The target is a PqqD family protein from an Anaerolineales bacterium.

Target sequence: MIEQGTPKIAPEIIWRFMDDSAVVISPAGGNVRVLNGMGTIIWKMLAQEENTQSIHQYLVTHYEVSPEQAQQDLRTFLNDLTERGLLVW

Starting nanobody, numbered sequentially along the chain: QVQLVESGGGLVQAGGSLRLSCAASRRILFLEAMAWFRQAPGKEREFVAKIRWSDGSTTYGDSVKGRFTISRDKGKNTVYLQMDSLKPEDTAVYYCAAQILDPSTVGEEDYAYWGQGTQVTVSS

Predicted starting complex, target first:
Amino acid sequence: MIEQGTPKIAPEIIWRFMDDSAVVISPAGGNVRVLNGMGTIIWKMLAQEENTQSIHQYLVTHYEVSPEQAQQDLRTFLNDLTERGLLVW
Amino acid sequence: QVQLVESGGGLVQAGGSLRLSCAASRRILFLEAMAWFRQAPGKEREFVAKIRWSDGSTTYGDSVKGRFTISRDKGKNTVYLQMDSLKPEDTAVYYCAAQILDPSTVGEEDYAYWGQGTQVTVSS
Repeated sequence: MIEQGTPKIAPEIIWRFMDDSAVVISPAGGNVRVLNGMGTIIWKMLAQEENTQSIHQYLVTHYEVSPEQAQQDLRTFLNDLTERGLLVW
Repeated sequence: QVQLVESGGGLVQAGGSLRLSCAASRRILFLEAMAWFRQAPGKEREFVAKIRWSDGSTTYGDSVKGRFTISRDKGKNTVYLQMDSLKPEDTAVYYCAAQILDPSTVGEEDYAYWGQGTQVTVSS
């Protein structure tokens, strides 16, 4: 089950949208990450402070996935971003 | 939950070839890349090869360059490792991994999904 709420991009994170990609920089590690097309779309929604329910609905509406598959993959994606210090809840 | 299942391991003589497969149990929505790692007895897990899912670009560890080839079949959610000119030092458990972010550095902590591994034994 996806945790309800509005995750926020952590305040120290710097990002830019370049063509169809989000380039995300963690100053504390010097790490540069480039998100794929779907990751970029979700990053845009996170930057607009969309809640997890809205993001989940977007996935179910725009892709041929079940609500359960979308929930699992979104949870994994958001948890990974959180563990890397890119999101705060 | 997504499961990665490796197959194709086994016993082979030095100079021989094996082809490993790793199939995801379903499509992974945020998939950036799939990779192979290996771990020999008494050693740390070692990066072998990575393929970016979107464009098929590949990266190889120094010890396998020119001998191993990673490839993918997007329709089957499957990644392959063709291992040619096998040596006894290639003996290891080979693990499949899936990456949902494209980090600036390669490491085990950068992969969201891992398989259980398949044994490859190369005899001399």

All structures and binding effects described here were computed, and none was measured.

## Trial 1

The nanobody mutations F30Y+L101Y+S104F were predicted to bind far more weakly than the starting design, which remained the current lead. In CDR1, F30 had nestled among the target's helical residues M38, I42, L59, D73, L74 and F77. In CDR3, L101 had rested against target D80, L81 and R84, while S104 formed a backbone hydrogen bond with the target strand at V32. The variant could not be placed reliably. Burying a hydroxyl in the mostly nonpolar F30 pocket may have been costly, but the three effects could not be separated.

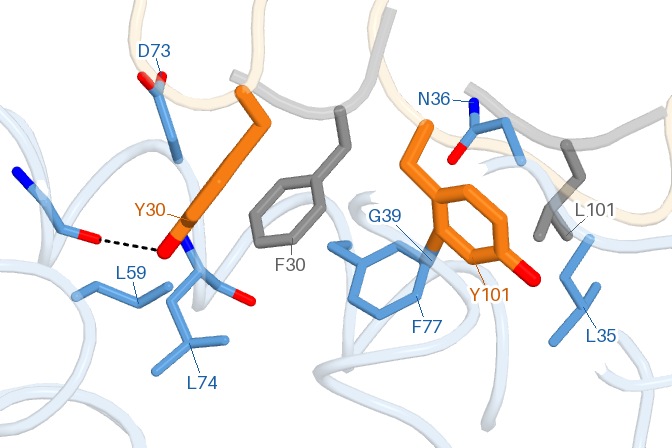
F30Y and L101Y near target L35, L59, L74 and F77, with old side chains gray, new ones orange and target residues blue. Only one of the repeated predictions is pictured each time, with dashes for its possible hydrogen bonds; the discussion ignores those that don't recur across predictions.

## Trial 2

R26K+L29G+I100G underperformed badly in silico and had no dependable binding mode. In CDR1, R26 had formed a salt bridge with target D73, and L29 had packed against target M38, V65 and D73. I100, in CDR3, had covered target T76 and F77. Two glycines removed hydrophobic surface and probably loosened both loops.

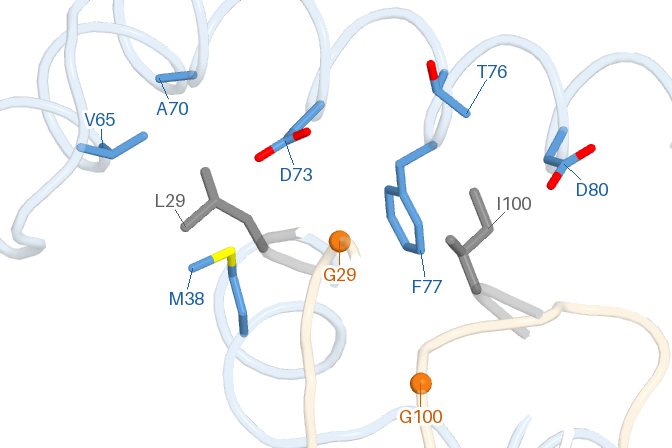
L29G and I100G beside target M38, V65, T76 and F77.

## Trial 3

Predicted affinity was much lower for R26K+I28V+L29P, and the modelled complex was uncertain. Within CDR1, I28 had only grazed target D73, whereas L29 had hydrogen-bonded to it through its backbone. Proline lacks an amide hydrogen and restricts loop shape, so it may have upset this arrangement, although the other mutations could have contributed.

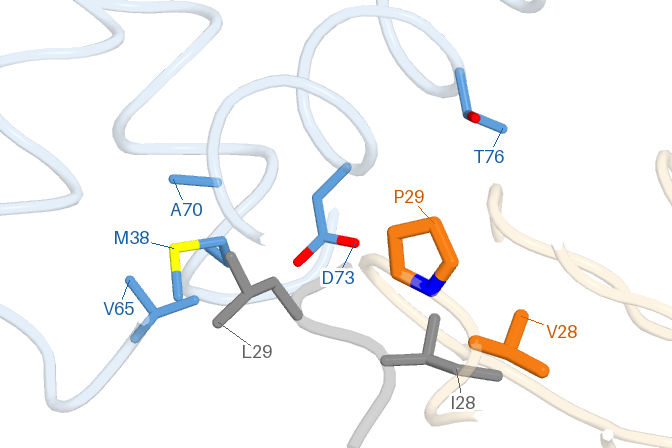
L29P and I28V with target M38, V65 and D73.

## Trial 4

L29Y alone was expected to reduce affinity. Leucine had fitted between the target's helical M38 and D73 and its loop residue V65, but no trustworthy placement emerged with tyrosine. The larger ring was apparently poorly accommodated with the rest of the nanobody as it stood.

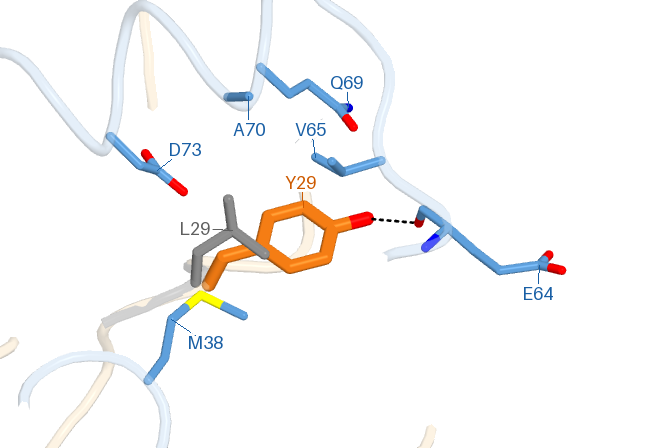
L29Y among target M38, E64, V65 and D73.

## Trial 5

The calculation disfavored R26A+P103R+D110E and left its orientation unresolved. Alanine could not reproduce the salt bridge from R26 to target D73. In CDR3, P103 had lightly brushed target V32, R33 and R84, so arginine there risked repulsion from two positive neighbors. D110E kept the charge that had paired with target R84 but lengthened its reach.

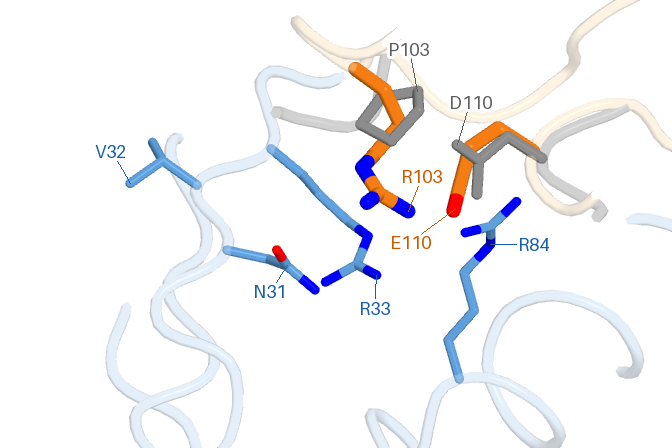
P103R and D110E, laid onto the earlier design's pose, near target V32, R33 and R84.

## Trial 6

R26K by itself was predicted to bind more weakly, with no convincing docked structure. Arginine had engaged three residues of one target helix, packing on Q69, hydrogen-bonding to Q72 and pairing with D73. Lysine kept the charge, so the reach and multiple hydrogen-bond donors of arginine probably mattered. This mutation may also have contributed to the losses in trials 2 and 3.

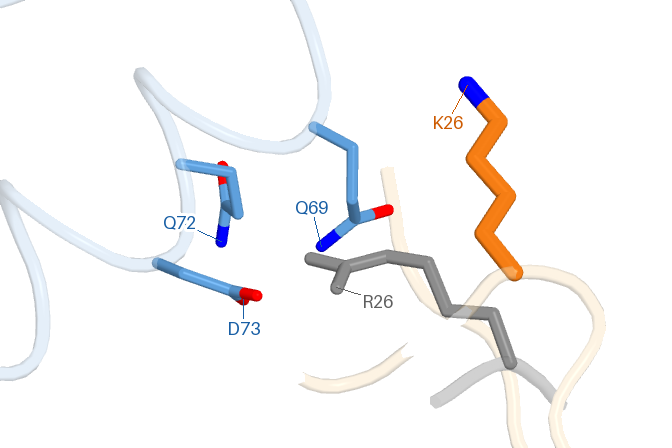
R26K facing target Q69, Q72 and D73.

## Trial 7

L101K+Y113R was strongly disfavored by the calculation, which could not settle on a complex. In CDR3, L101 had lain against target D80, L81 and R84, and Y113 had hydrogen-bonded to target T76. Lysine may have been repelled by R84, while arginine may have failed to replace the tyrosine's bond.

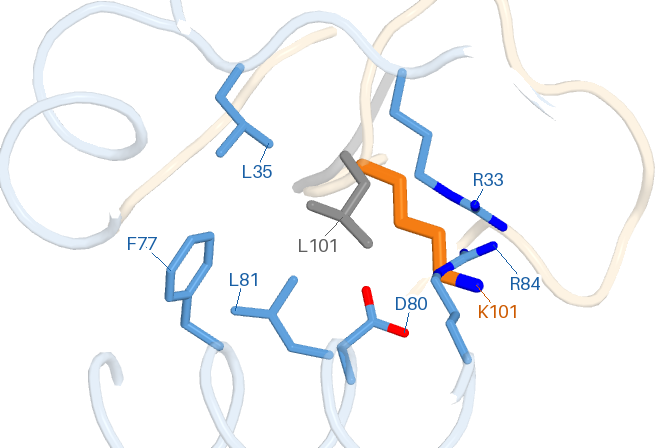
L101K, laid onto the earlier design's pose, near target R33, D80, L81 and R84.

## Trial 8

For I28R+F30L+L31F, predicted affinity fell sharply and the binding mode became unclear. I28 had been peripheral, and L31 had bonded to target N36 through its backbone. F30 had the most extensive side-chain packing of these CDR1 residues, so a smaller leucine underfilling its pocket was a plausible, though unisolated, cause.

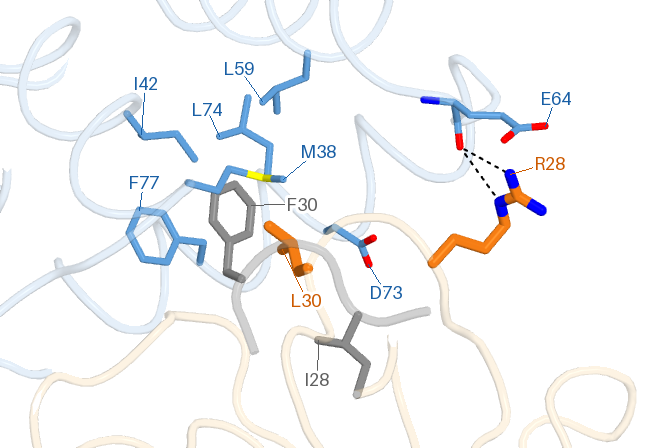
F30L and I28R with target M38, I42, L59, D73 and F77.

## Trial 9

L29R underperformed by a wide margin in silico and yielded no reliable structure. Although acidic target residues lay nearby, leucine had been packing against the target's nonpolar M38 and V65. Putting a charge into that environment probably cost more than any attraction returned.

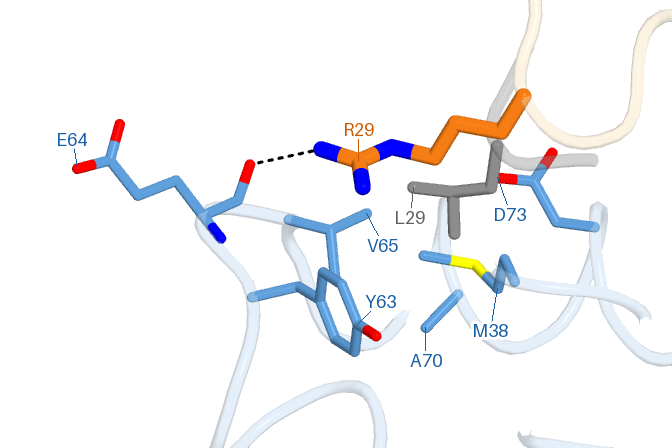
L29R near target M38, E64, V65 and D73.

## Trial 10

R26K+S104R+Y113E was expected to reduce affinity greatly, and its placement was doubtful. It repeated the unfavorable R26K, put a long, charged side chain where S104 had sat against target V32, and replaced the tyrosine that bonded to target T76. The drop exceeded that of R26K alone, suggesting a further cost from one or both CDR3 mutations.

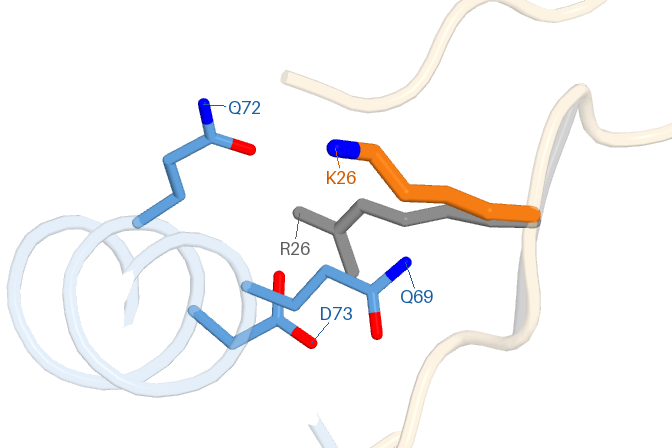
R26K, laid onto the earlier design's pose, beside target Q69, Q72 and D73.

## Trial 11

L101E+D102N outperformed the starting design in silico and became the current lead. Position 101 gave up its packing on target D80, L81 and R84, and the glutamate instead hydrogen-bonded to target N36 and the backbone of N36 and G39. D102 had barely reached target R33 and V34, whereas N102 hydrogen-bonded to target D80, a better partner for an amide than for another acid. L29 also gained packing on target L59. The new polar bonds probably helped, but neither mutation could be credited alone.

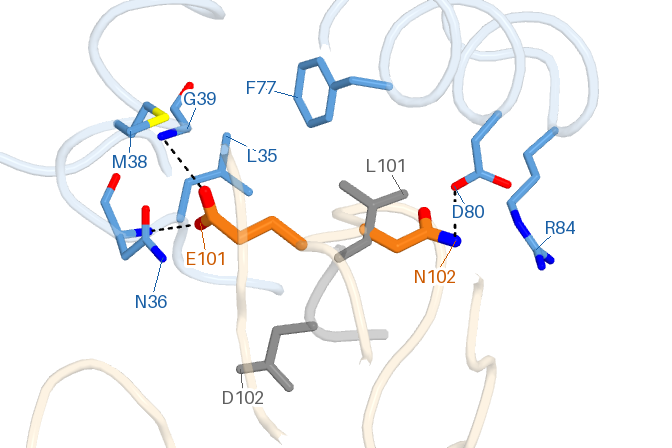
L101E and D102N with target N36, G39, D80 and R84.

## Trial 12

Adding A112L was expected to enhance affinity, and it was carried into the current lead. This CDR3 alanine had made no persistent target contact, and leucine only skimmed target T76. Meanwhile, I100 regained packing on target F77. The benefit may have been indirect, with the larger side chain supporting the loop.

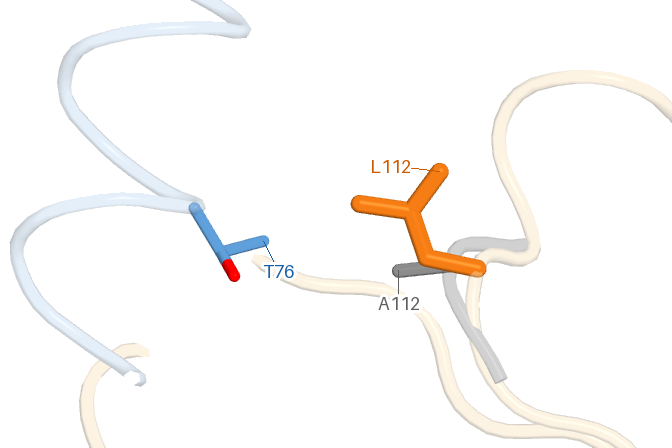
A112L beside target T76.

## Trial 13

I100H was predicted to bind much more weakly than the current lead. Histidine kept isoleucine's contact with target F77 and added packing and a hydrogen bond to target D80, so the contacts did not explain the loss. A polar ring may be a poor substitute for an aliphatic side chain against F77.

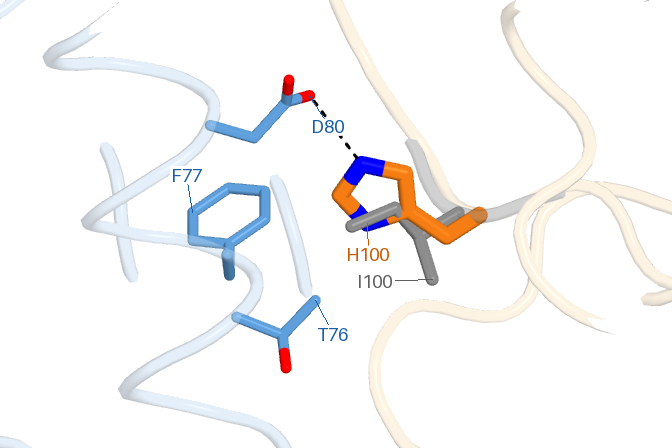
I100H against target T76, F77 and D80.

## Trial 14

L29Y+I100L+E101F was heavily disfavored by the calculation. The nanobody shifted, with Y29 moving away from target M38 toward E64 and Q69, and L100 meeting target D73 instead of F77. F101 abandoned the glutamate's bonds to the backbone of target N36 and G39 and packed on target M38, I42, D73 and F77. F30 in turn lost target I42, L74 and F77, suggesting that the new phenylalanine had displaced it from its pocket.

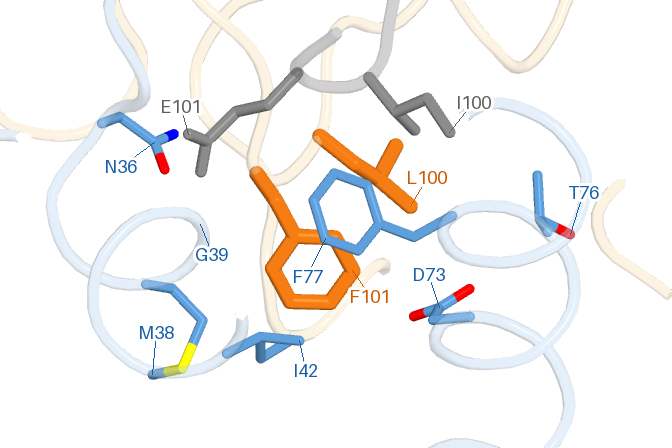
E101F and I100L near target M38, I42, D73 and F77.

## Trial 15

With L29Y+N102D, predicted affinity was far lower, and no credible arrangement was found. L29 had been packing on target M38, L59, V65, A70 and D73, and N102 by now rested against target R84. The result echoed trial 4, although the return to aspartate at 102 may have shared responsibility.

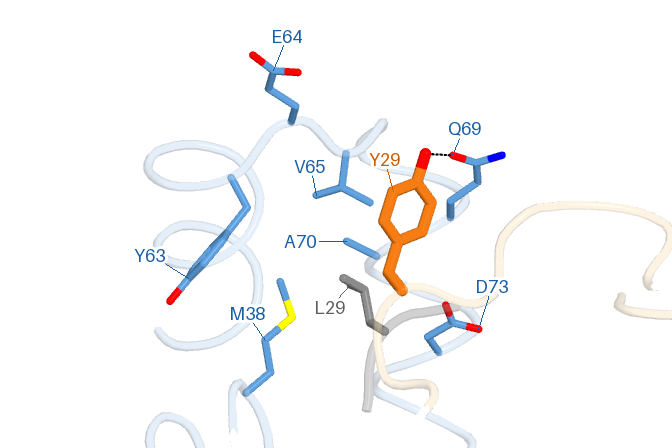
L29Y surrounded by target M38, E64, V65, A70 and D73.

## Trial 16

S54D+E101F underperformed the current lead in silico. Position 54, in CDR2, stayed at the fringe near target N36. As the nanobody shifted, F101 traded the glutamate's backbone-directed hydrogen bonds for packing on target R33, L35, D80, L81 and R84, and P103 lost target V24, L35 and L81. The ring may again have taken a neighbor's place, though S54D was not tested separately.

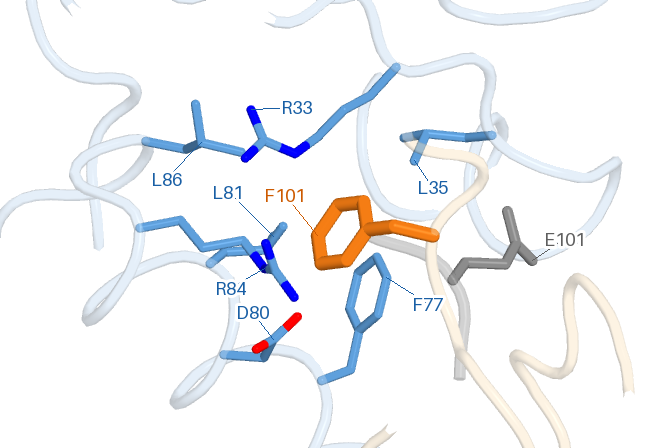
E101F with target R33, L35, D80, L81 and R84.

## Trial 17

L29Y+I100L+N102D was predicted to bind far more tightly and became the current lead. In a shifted complex, Y29 kept leucine's contacts with target M38, V65 and D73, gave up L59 and A70, and added Q69. It also hydrogen-bonded to the backbone of target E64 and, through its own backbone, to target N36. L100 covered target T76 as well as F77, and D102 exchanged packing on target R84 for a backbone hydrogen bond with the target strand at V34. F30 and L31 gained backbone bonds to target N36, while R26 lost its bond to target Q72.

Only I100L distinguished this variant from trial 15, so leucine was decisive in this background, perhaps by permitting a fit that accommodated the tyrosine. L29Y+I100L had fared poorly alongside F101 and N102 in trial 14, so the benefit evidently depended on the neighbors.

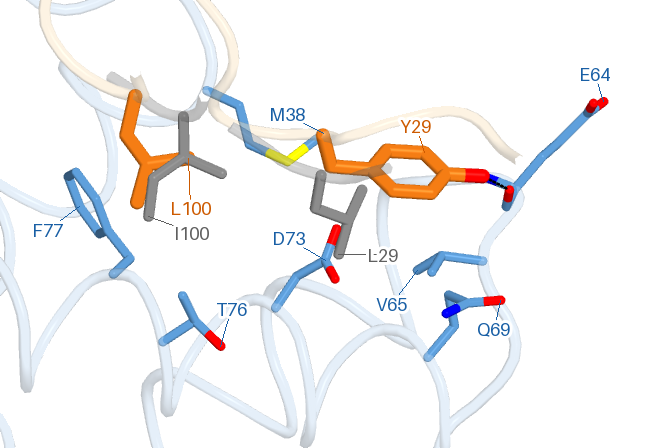
L29Y and I100L with target M38, E64, V65, T76 and F77.

## Trial 18

R26G+L100A+S104Y was expected to reduce affinity severely, and the complex could not be modelled with confidence. Glycine removed the salt bridge to target D73, and alanine removed most of the side chain covering target T76 and F77. S104 had hydrogen-bonded to target N31 and V32, a close fit that tyrosine may have disrupted.

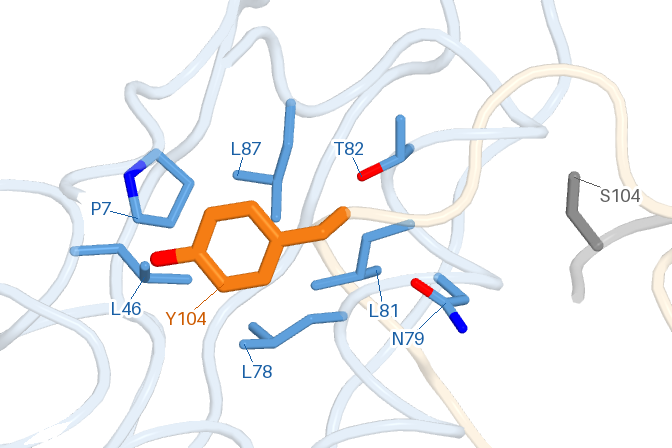
S104Y, laid onto the earlier design's pose, with target P7, L46, L78, L81 and L87.

## The final design and the target's preferences

The best design came from trial 17. It carried L29Y+I100L+L101E+A112L, with position 102 restored to aspartate. Its predicted affinity was far higher than that of the start, and its interface was modelled with confidence.

Final sequence: QVQLVESGGGLVQAGGSLRLSCAASRRIYFLEAMAWFRQAPGKEREFVAKIRWSDGSTTYGDSVKGRFTISRDKGKNTVYLQMDSLKPEDTAVYYCAAQLEDPSTVGEEDYLYWGQGTQVTVSS

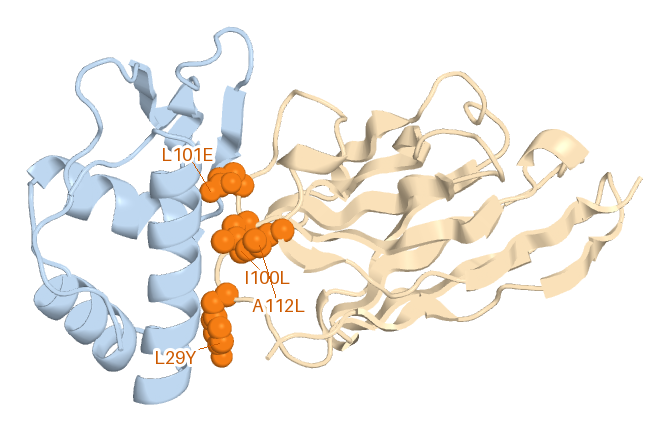
The final complex, with the target pale blue, the nanobody pale orange and side chains that differ from the start as orange spheres.

In CDR1, the predictions favored arginine at 26 against target D73 and phenylalanine at 30 in the hydrophobic pocket around target M38, I42, L74 and F77, although F30 was only ever changed alongside other residues. Position 29 needed a large, uncharged side chain against target M38 and V65. Leucine served, and tyrosine was favored only together with L100, E101 and D102.

In CDR3, the predictions favored an aliphatic residue at 100 over target T76 and F77, with leucine at 112 as probable support. Acidic residues suited 101 and 110, both of which finally formed salt bridges with target R33 and R84, despite E101 lying close to the like charge of target D80. D102 and the small, polar S104 paired with the target's strand backbone at V34 and V32.

The calculations argued against lysine at 26, arginine at 29 and histidine at 100. Combinations that truncated 26, 29 or 100, placed an aromatic ring or lysine at 101, or enlarged 104 were also disfavored, though the individual costs remained uncertain.